# A nanobody against a Fido domain from Elsinoe

A surface that mixes oily and charged groups sets a binder two tasks: to cover the hydrocarbon, and to replace the water it strips from polar atoms. The Fido domain-containing protein from Elsinoe poses this problem where helices and loops bring leucine, isoleucine and methionine close to arginine and aspartate.

Target sequence, possibly one domain of the protein: MATIRSTHFLTAANVQTLHRLIMGMEIPLSQPSMLSSACESPANLQHYTGETNKFQIASHLAEKVARNHPFQDGNKRTSLLAADVFLRLNGAHLSVGGSQAIDELANAQVNVVTGRWTGEELGKYYQKIGTH

Starting nanobody (VHH): QVQLQESGGGLVQPGGSLRLSCAASGLPIDGYIGSWYRQAPGKERELVATTSPSGYSTQYADSVKGRFTISRDNAKNTVSLQMNSLKPEDTAVYYCNLRRYFIDSEEEYWGQGTQVTVSS

Here is the predicted structure of the unmutated complex.
Amino acid sequence: MATIRSTHFLTAANVQTLHRLIMGMEIPLSQPSMLSSACESPANLQHYTGETNKFQIASHLAEKVARNHPFQDGNKRTSLLAADVFLRLNGAHLSVGGSQAIDELANAQVNVVTGRWTGEELGKYYQKIGTH
Amino acid sequence: QVQLQESGGGLVQPGGSLRLSCAASGLPIDGYIGSWYRQAPGKERELVATTSPSGYSTQYADSVKGRFTISRDNAKNTVSLQMNSLKPEDTAVYYCNLRRYFIDSEEEYWGQGTQVTVSS
């Protein structure tokens, strides 16, 4: 049984800090319970499924933040940044070069929000553009 | 060359209005957080107003809420600040700022500033 202690997860407070950074302002949560739920879901995924692929765990976090829509604005960009920070805490990252802005990369989240991609497909995309 | 050009500053009486404009050249401003800062003599530069890249969300310093309005026109590559009910305390050099985040870095640009003086 893999232990949760080998994986470092983001808290709701961590994601709020990232959101404030990327938005340049404090925007109140519209649904605080939705952010808490999104931040708890990656550990639940690992616990119930045994998932060990950090990119799949990261995409699950991103999917939940983007779909749960806890902020009034900036959910897709925040979901991407949260996934990248999660990966960096766990020995990977989404580095694709300096020319790709977060708002452009976050367009991948549109695929998940509209149902064009599953969370698993987003994870494969992250693995393609990421680095261990 | 990226350049931010502020305009619209000047001398105005208390209670008056001014509209500042920041015209960007050398980049499209889509994707950038737009902000206005101000700095009075002997004081630190302070944030006045911020608008999200789309303009959907805005935020203001408490001292200007209800009097100032930030807006942007991404098609015209401008960020603007409408300043109403001006007070002597609003006297400062006002700076336009654009900031955008990349996965491994950030870009930030400042204008040269425009003087606003509120005096009777």

Numbering runs sequentially along each chain, without an antibody numbering scheme. All structures and outcomes here are computed predictions, and none has been tested by experiment. Each design adds swaps in the binder to the working design, the best so far, and is compared with it.

## The CDR2 and CDR3 loops

S54H/Y101K is predicted to be helpful and becomes the working design. In CDR2, Ser54 has no lasting contact, whereas histidine rests against target Asp73 and hydrogen-bonds to it through both backbone and side chain. In CDR3, lysine keeps the tyrosine's contact with target Ile22 but gives up hydrogen bonds to the backbones of target Leu21 and Ile102. The binder also shifts, bringing its Ser52 against target Ile27 and Asp73. Better pairing of that carboxylate may explain the gain, though neither swap is tested alone.

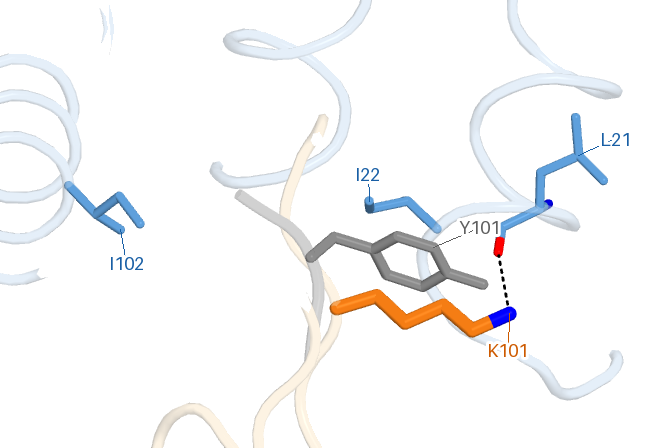
Y101K beside target Leu21, Ile22 and Ile102, with the old side chain gray, the new one orange and target residues blue. The close-ups each come from a single predicted structure, whose polar contacts are dashed; only those that persist from model to model count as bonds in the text.

S52Y/S57Y is predicted to be very harmful and leaves no credible binding pose. Both CDR2 serines lie against target Ile27, with Ser52 hydrogen-bonding to target Asp73 and Ser57 to target Gln72. Tyrosine carries its hydroxyl much farther out, and two such rings probably crowd the space.

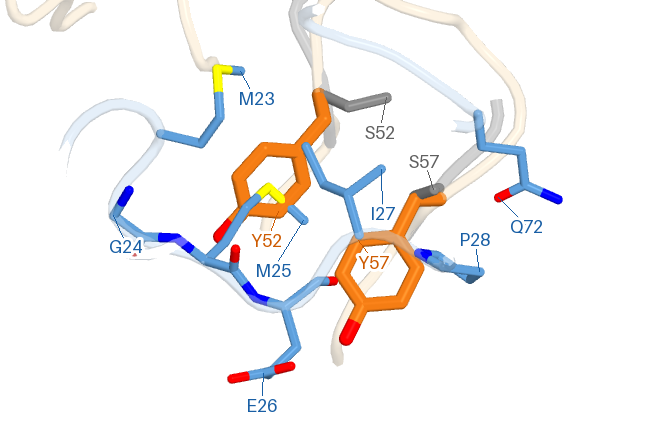
S52Y/S57Y laid onto the earlier pose, near target Met25, Ile27 and Gln72.

For S57A/K101G, the predicted effect is severely harmful, with no reliable placement of the binder. Alanine cannot make the serine's hydrogen bond to target Gln72, while glycine removes the side chain covering target Ile22 and may loosen CDR3. Either loss could be responsible.

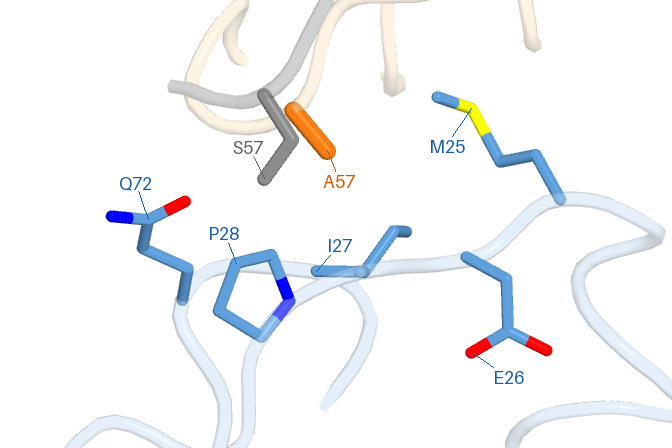
S57A laid onto the earlier pose, near target Ile27 and Gln72.

## Around target Met25 and Arg77

G31S/I33V, in CDR1, is predicted to be helpful and is carried forward. Binder Gly31 hydrogen-bonds through its backbone to target Arg77, which the serine only grazes. Binder Ile33 touches target Met23 and Met25, and the shorter valine keeps only Met25. Trimming a carbon may ease the fit, but the thinner contacts do not themselves explain the gain.

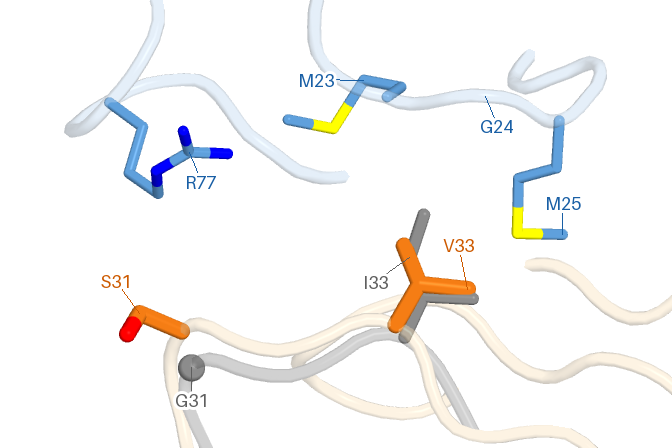
G31S/I33V with target Met23, Met25 and Arg77.

The single CDR3 swap R100Y is also predicted to be helpful, and it joins the working design. Binder Arg100 lies against target Arg77, placing two positive charges together. Tyrosine keeps that contact, adds target Ser99 and Ile102, and hydrogen-bonds to target Asp103. Nearby, binder Ser31 gains hydrogen bonds to target Arg77 and Asp103, and binder Tyr32 gains one to target Ser99. A neutral ring plausibly suits an arginine neighbor better than another cation does.

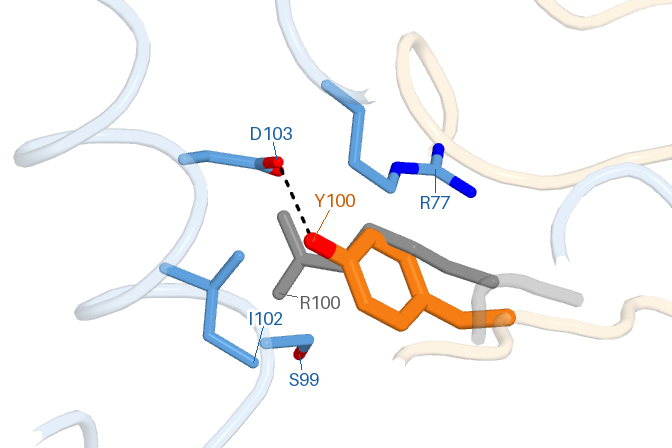
R100Y among target Arg77, Ser99, Ile102 and Asp103.

V33L/F102T is predicted to be harmful and is set aside. Leucine still meets target Met25, but binder Ser52 loses touch with that methionine. In CDR3, Phe102 spans target Arg77, Leu80, Leu81, Val96 and Ile102, of which threonine reaches only Ile102. The pair cannot distinguish a poor fit in CDR1 from reduced coverage of the helices.

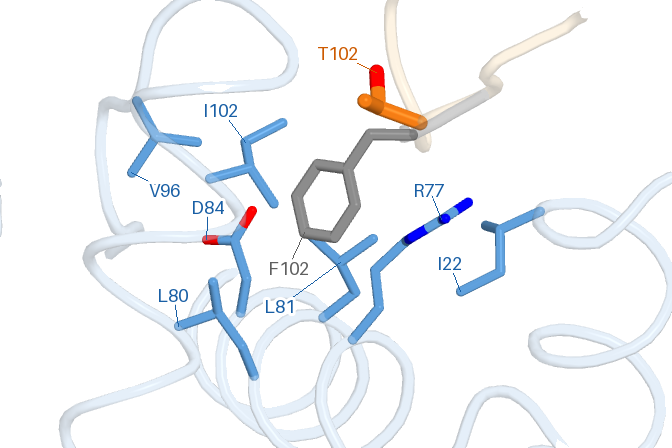
F102T facing target Arg77, Leu80, Leu81, Val96 and Ile102.

Making two side chains smaller with S31G/T50S is predicted to be harmful. Glycine keeps the backbone hydrogen bond to target Arg77 but lacks the hydroxyl that reaches target Asp103. In CDR2, serine still touches target Met25, with one methyl group fewer than threonine. Binder Tyr32 and Arg99 also lose hydrogen bonds, so small losses may be adding up.

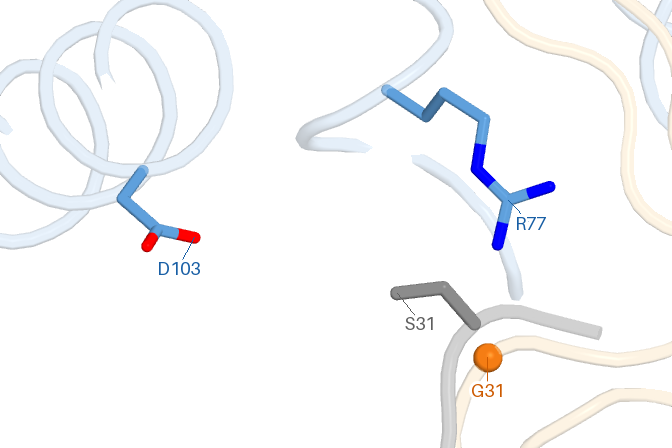
S31G beside target Arg77 and Asp103.

## The charged and polar contacts

S52D/R99Y is predicted to be highly harmful, and no convincing complex emerges. Aspartate replaces a hydroxyl bonded to target Asp73 with a like charge, which probably repels it. The CDR3 swap also removes the arginine that hydrogen-bonds to the backbone of target Gly24.

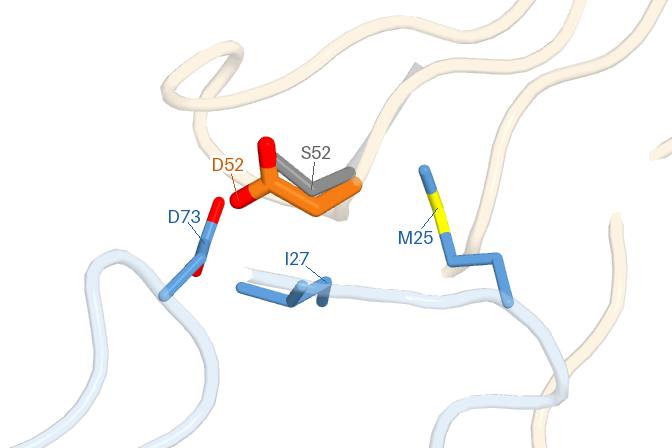
S52D laid onto the earlier pose, near target Met25, Ile27 and Asp73.

The prediction for Q59N/Y100R is harmful. The shorter CDR2 amide keeps its hydrogen bond to the backbone of target Glu26 but no longer reaches target Met25. The restored arginine forms a salt bridge with target Asp103, yet sits close to target Arg77 and loses target Ser99 and Ile102. This agrees with the earlier preference for tyrosine and suggests that a salt bridge need not repay a nearby repulsion.

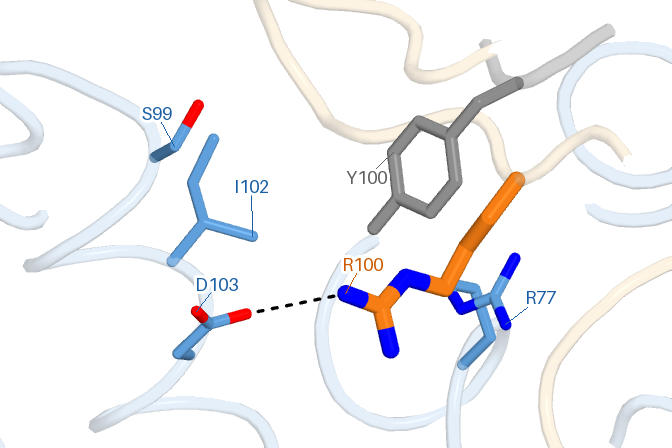
Y100R among target Arg77, Ser99, Ile102 and Asp103.

On its own, V33L is predicted to be very harmful. Leucine touches target Met25 as valine does, but three other contacts disappear: binder Ser52 with target Met25, binder Gln59 with target Glu26, and binder Tyr100 with target Asp103. The longer side chain may nudge the surfaces apart. This swap could therefore account for the setback with V33L/F102T, without any blame on the threonine.

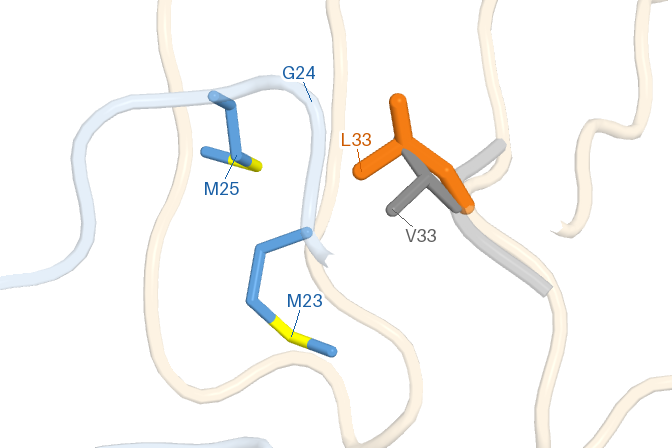
V33L beside target Met23, Gly24 and Met25.

S31K/D104E is predicted to be harmful. Lysine retains the backbone hydrogen bond to target Arg77 but loses the serine's bond to target Asp103, and it may bring unwelcome positive charge near the arginine. In CDR3, Asp104 forms a salt bridge with target Arg88, whereas glutamate finds no stable partner despite having the same charge.

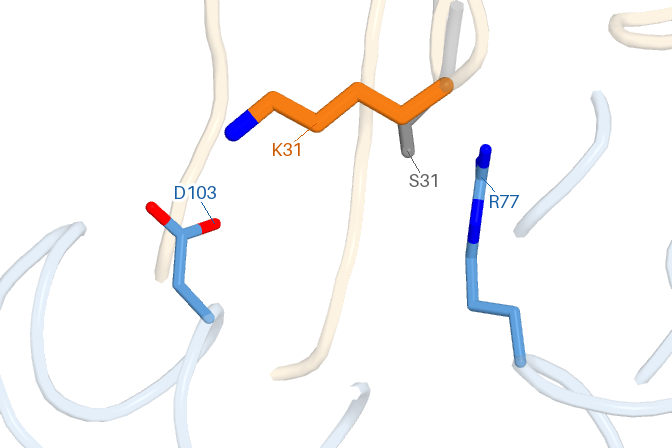
S31K beside target Arg77 and Asp103.

## The helical face and neighboring loops

F102Q/D104T is predicted to be helpful and becomes the working design. Glutamine keeps only target Leu80 and Ile102 from the phenylalanine's broad patch. Threonine gives up the salt bridge to target Arg88 and merely brushes target Ile102, while binder Ser31 and Tyr32 lose their hydrogen bonds to target Asp103 and Ser99. The contacts do not explain this gain. It does show that those polar links are dispensable here, which weakens them as explanations for earlier setbacks.

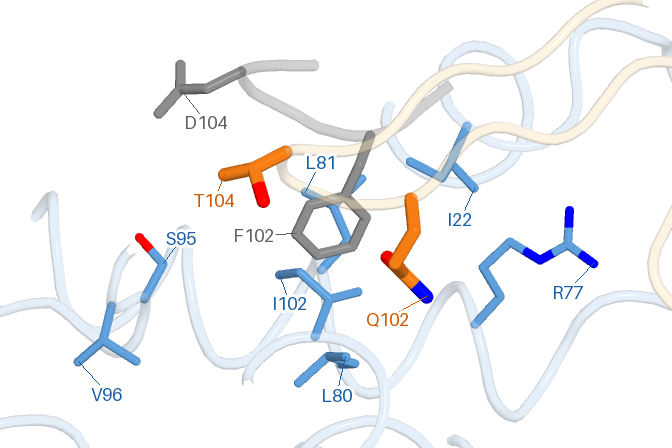
F102Q/D104T near target Arg77, Leu80, Leu81 and Ile102.

S31N/Y56Q is predicted to be harmful. Asparagine preserves the backbone hydrogen bond to target Arg77, and glutamine in CDR2 touches target Gln72 just as the tyrosine does. With the same partners before and after, the cause is unclear, although a flat ring may cover an amide better than a flexible chain can.

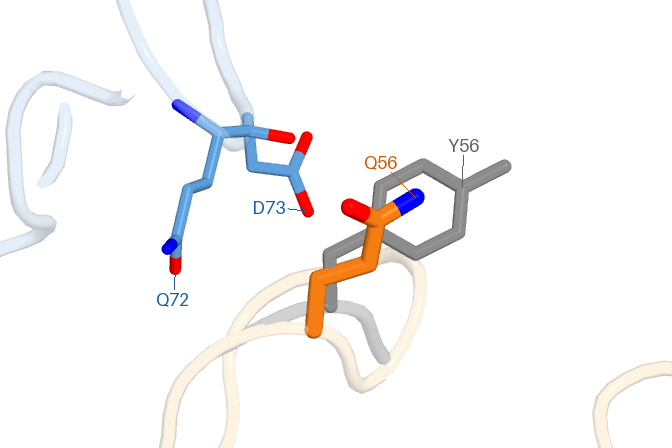
Y56Q beside target Gln72 and Asp73.

With P53Y, the predicted effect is severely harmful, and the binder finds no dependable pose. Binder Pro53 sits against target Met23 and Asp73 and restricts the backbone of CDR2. Tyrosine adds bulk and removes that restraint, either of which could disturb the neighboring hydrogen bonds.

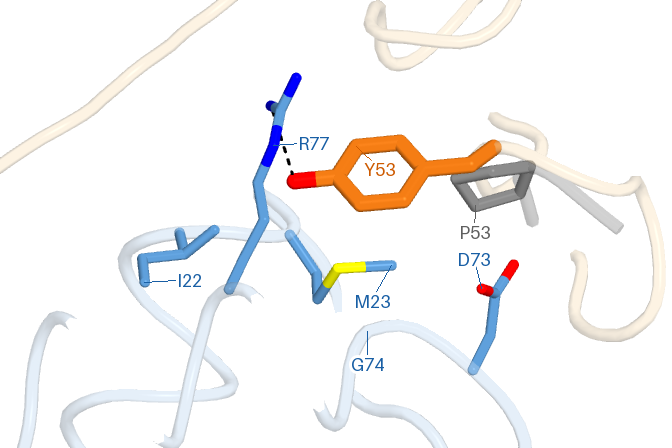
P53Y laid onto the earlier pose, near target Met23, Asp73 and Arg77.

K101W/Q102W is predicted to be very harmful. Binder Trp101 extends beyond target Ile22 to Arg77, Ile102 and Ala106, and hydrogen-bonds to target Asp103. Binder Trp102 adds target Leu81 and Asp84 to the glutamine's partners. However, the binder shifts, and its Val33 and Ser52 both leave target Met25. The large rings appear to win local contact at the expense of the overall fit.

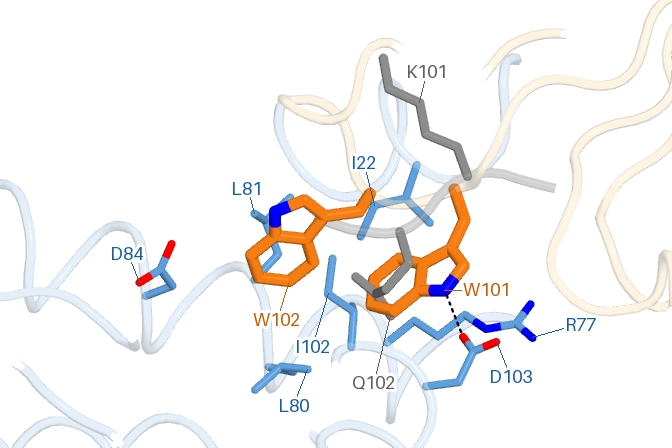
K101W/Q102W among target Ile22, Arg77, Leu80, Leu81, Asp84, Ile102 and Asp103.

S52T/Y56L is predicted to be strongly harmful, yielding no trustworthy pose. Threonine keeps a hydroxyl but adds a methyl group where the serine fits among target Met25, Ile27 and Asp73. Leucine removes the ring lying on target Gln72. Crowding at position 52 is plausible, though the two effects cannot be separated.

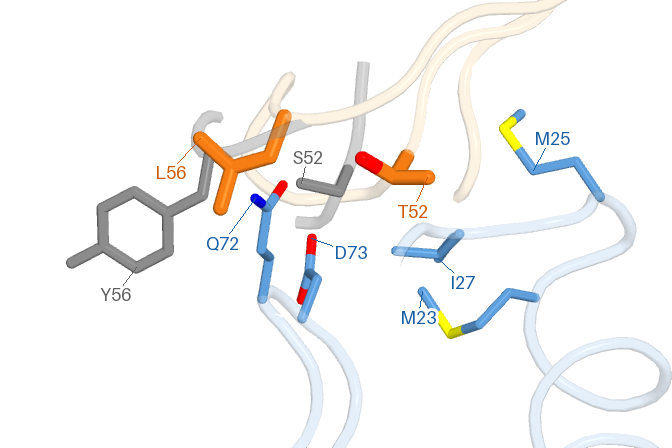
S52T/Y56L laid onto the earlier pose, near target Met25, Ile27, Gln72 and Asp73.

## The interface as a whole

The best design carries G31S/I33V/S54H/R100Y/Y101K/F102Q/D104T. It is predicted to be far better than the start, with a confidently modelled interface.

Its sequence: QVQLQESGGGLVQPGGSLRLSCAASGLPIDSYVGSWYRQAPGKERELVATTSPHGYSTQYADSVKGRFTISRDNAKNTVSLQMNSLKPEDTAVYYCNLRYKQITSEEEYWGQGTQVTVSS

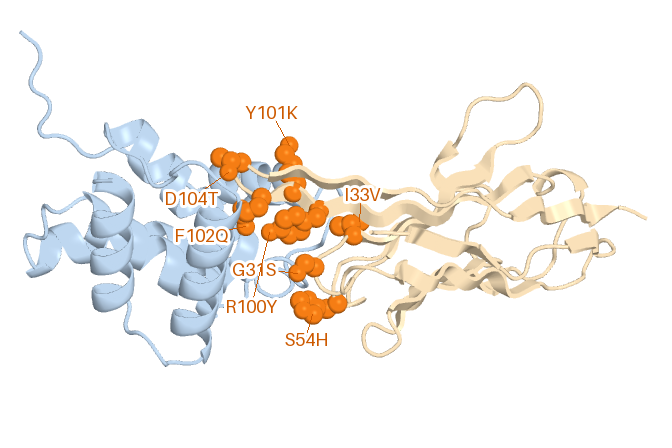
The whole final complex, with the target pale blue, the binder pale orange and side chains that differ from the start as orange spheres.

The predictions favor a compact, polar CDR2 against the target's loops. Binder Ser52 and His54 hydrogen-bond to target Asp73, with Pro53 between them, while Ser57 lies on target Ile27 and Tyr56 on target Gln72. Target Met25 is covered by binder Val33, Thr50, Ser52 and Gln59, the last also bonding to the backbone of target Glu26.

At target Arg77, the predictions favor a neutral aromatic at binder position 100 and a small serine at 31, whose backbone supplies the hydrogen bond. Binder Lys101 covers target Ile22, Gln102 meets target Leu80 and Ile102, and Ile103 rests on target Leu81, so even partly polar side chains can serve on this oily face.

The clearest choices to avoid, each isolated by a single swap, are leucine at binder position 33, tyrosine at 53 and arginine at 100. Paired swaps also caution against bulk or negative charge at 52, replacing Tyr56 or Ser57, and tryptophans at both 101 and 102. Overall, the predictions favor a close fit around target Met25 and Asp73 over simply adding contacts.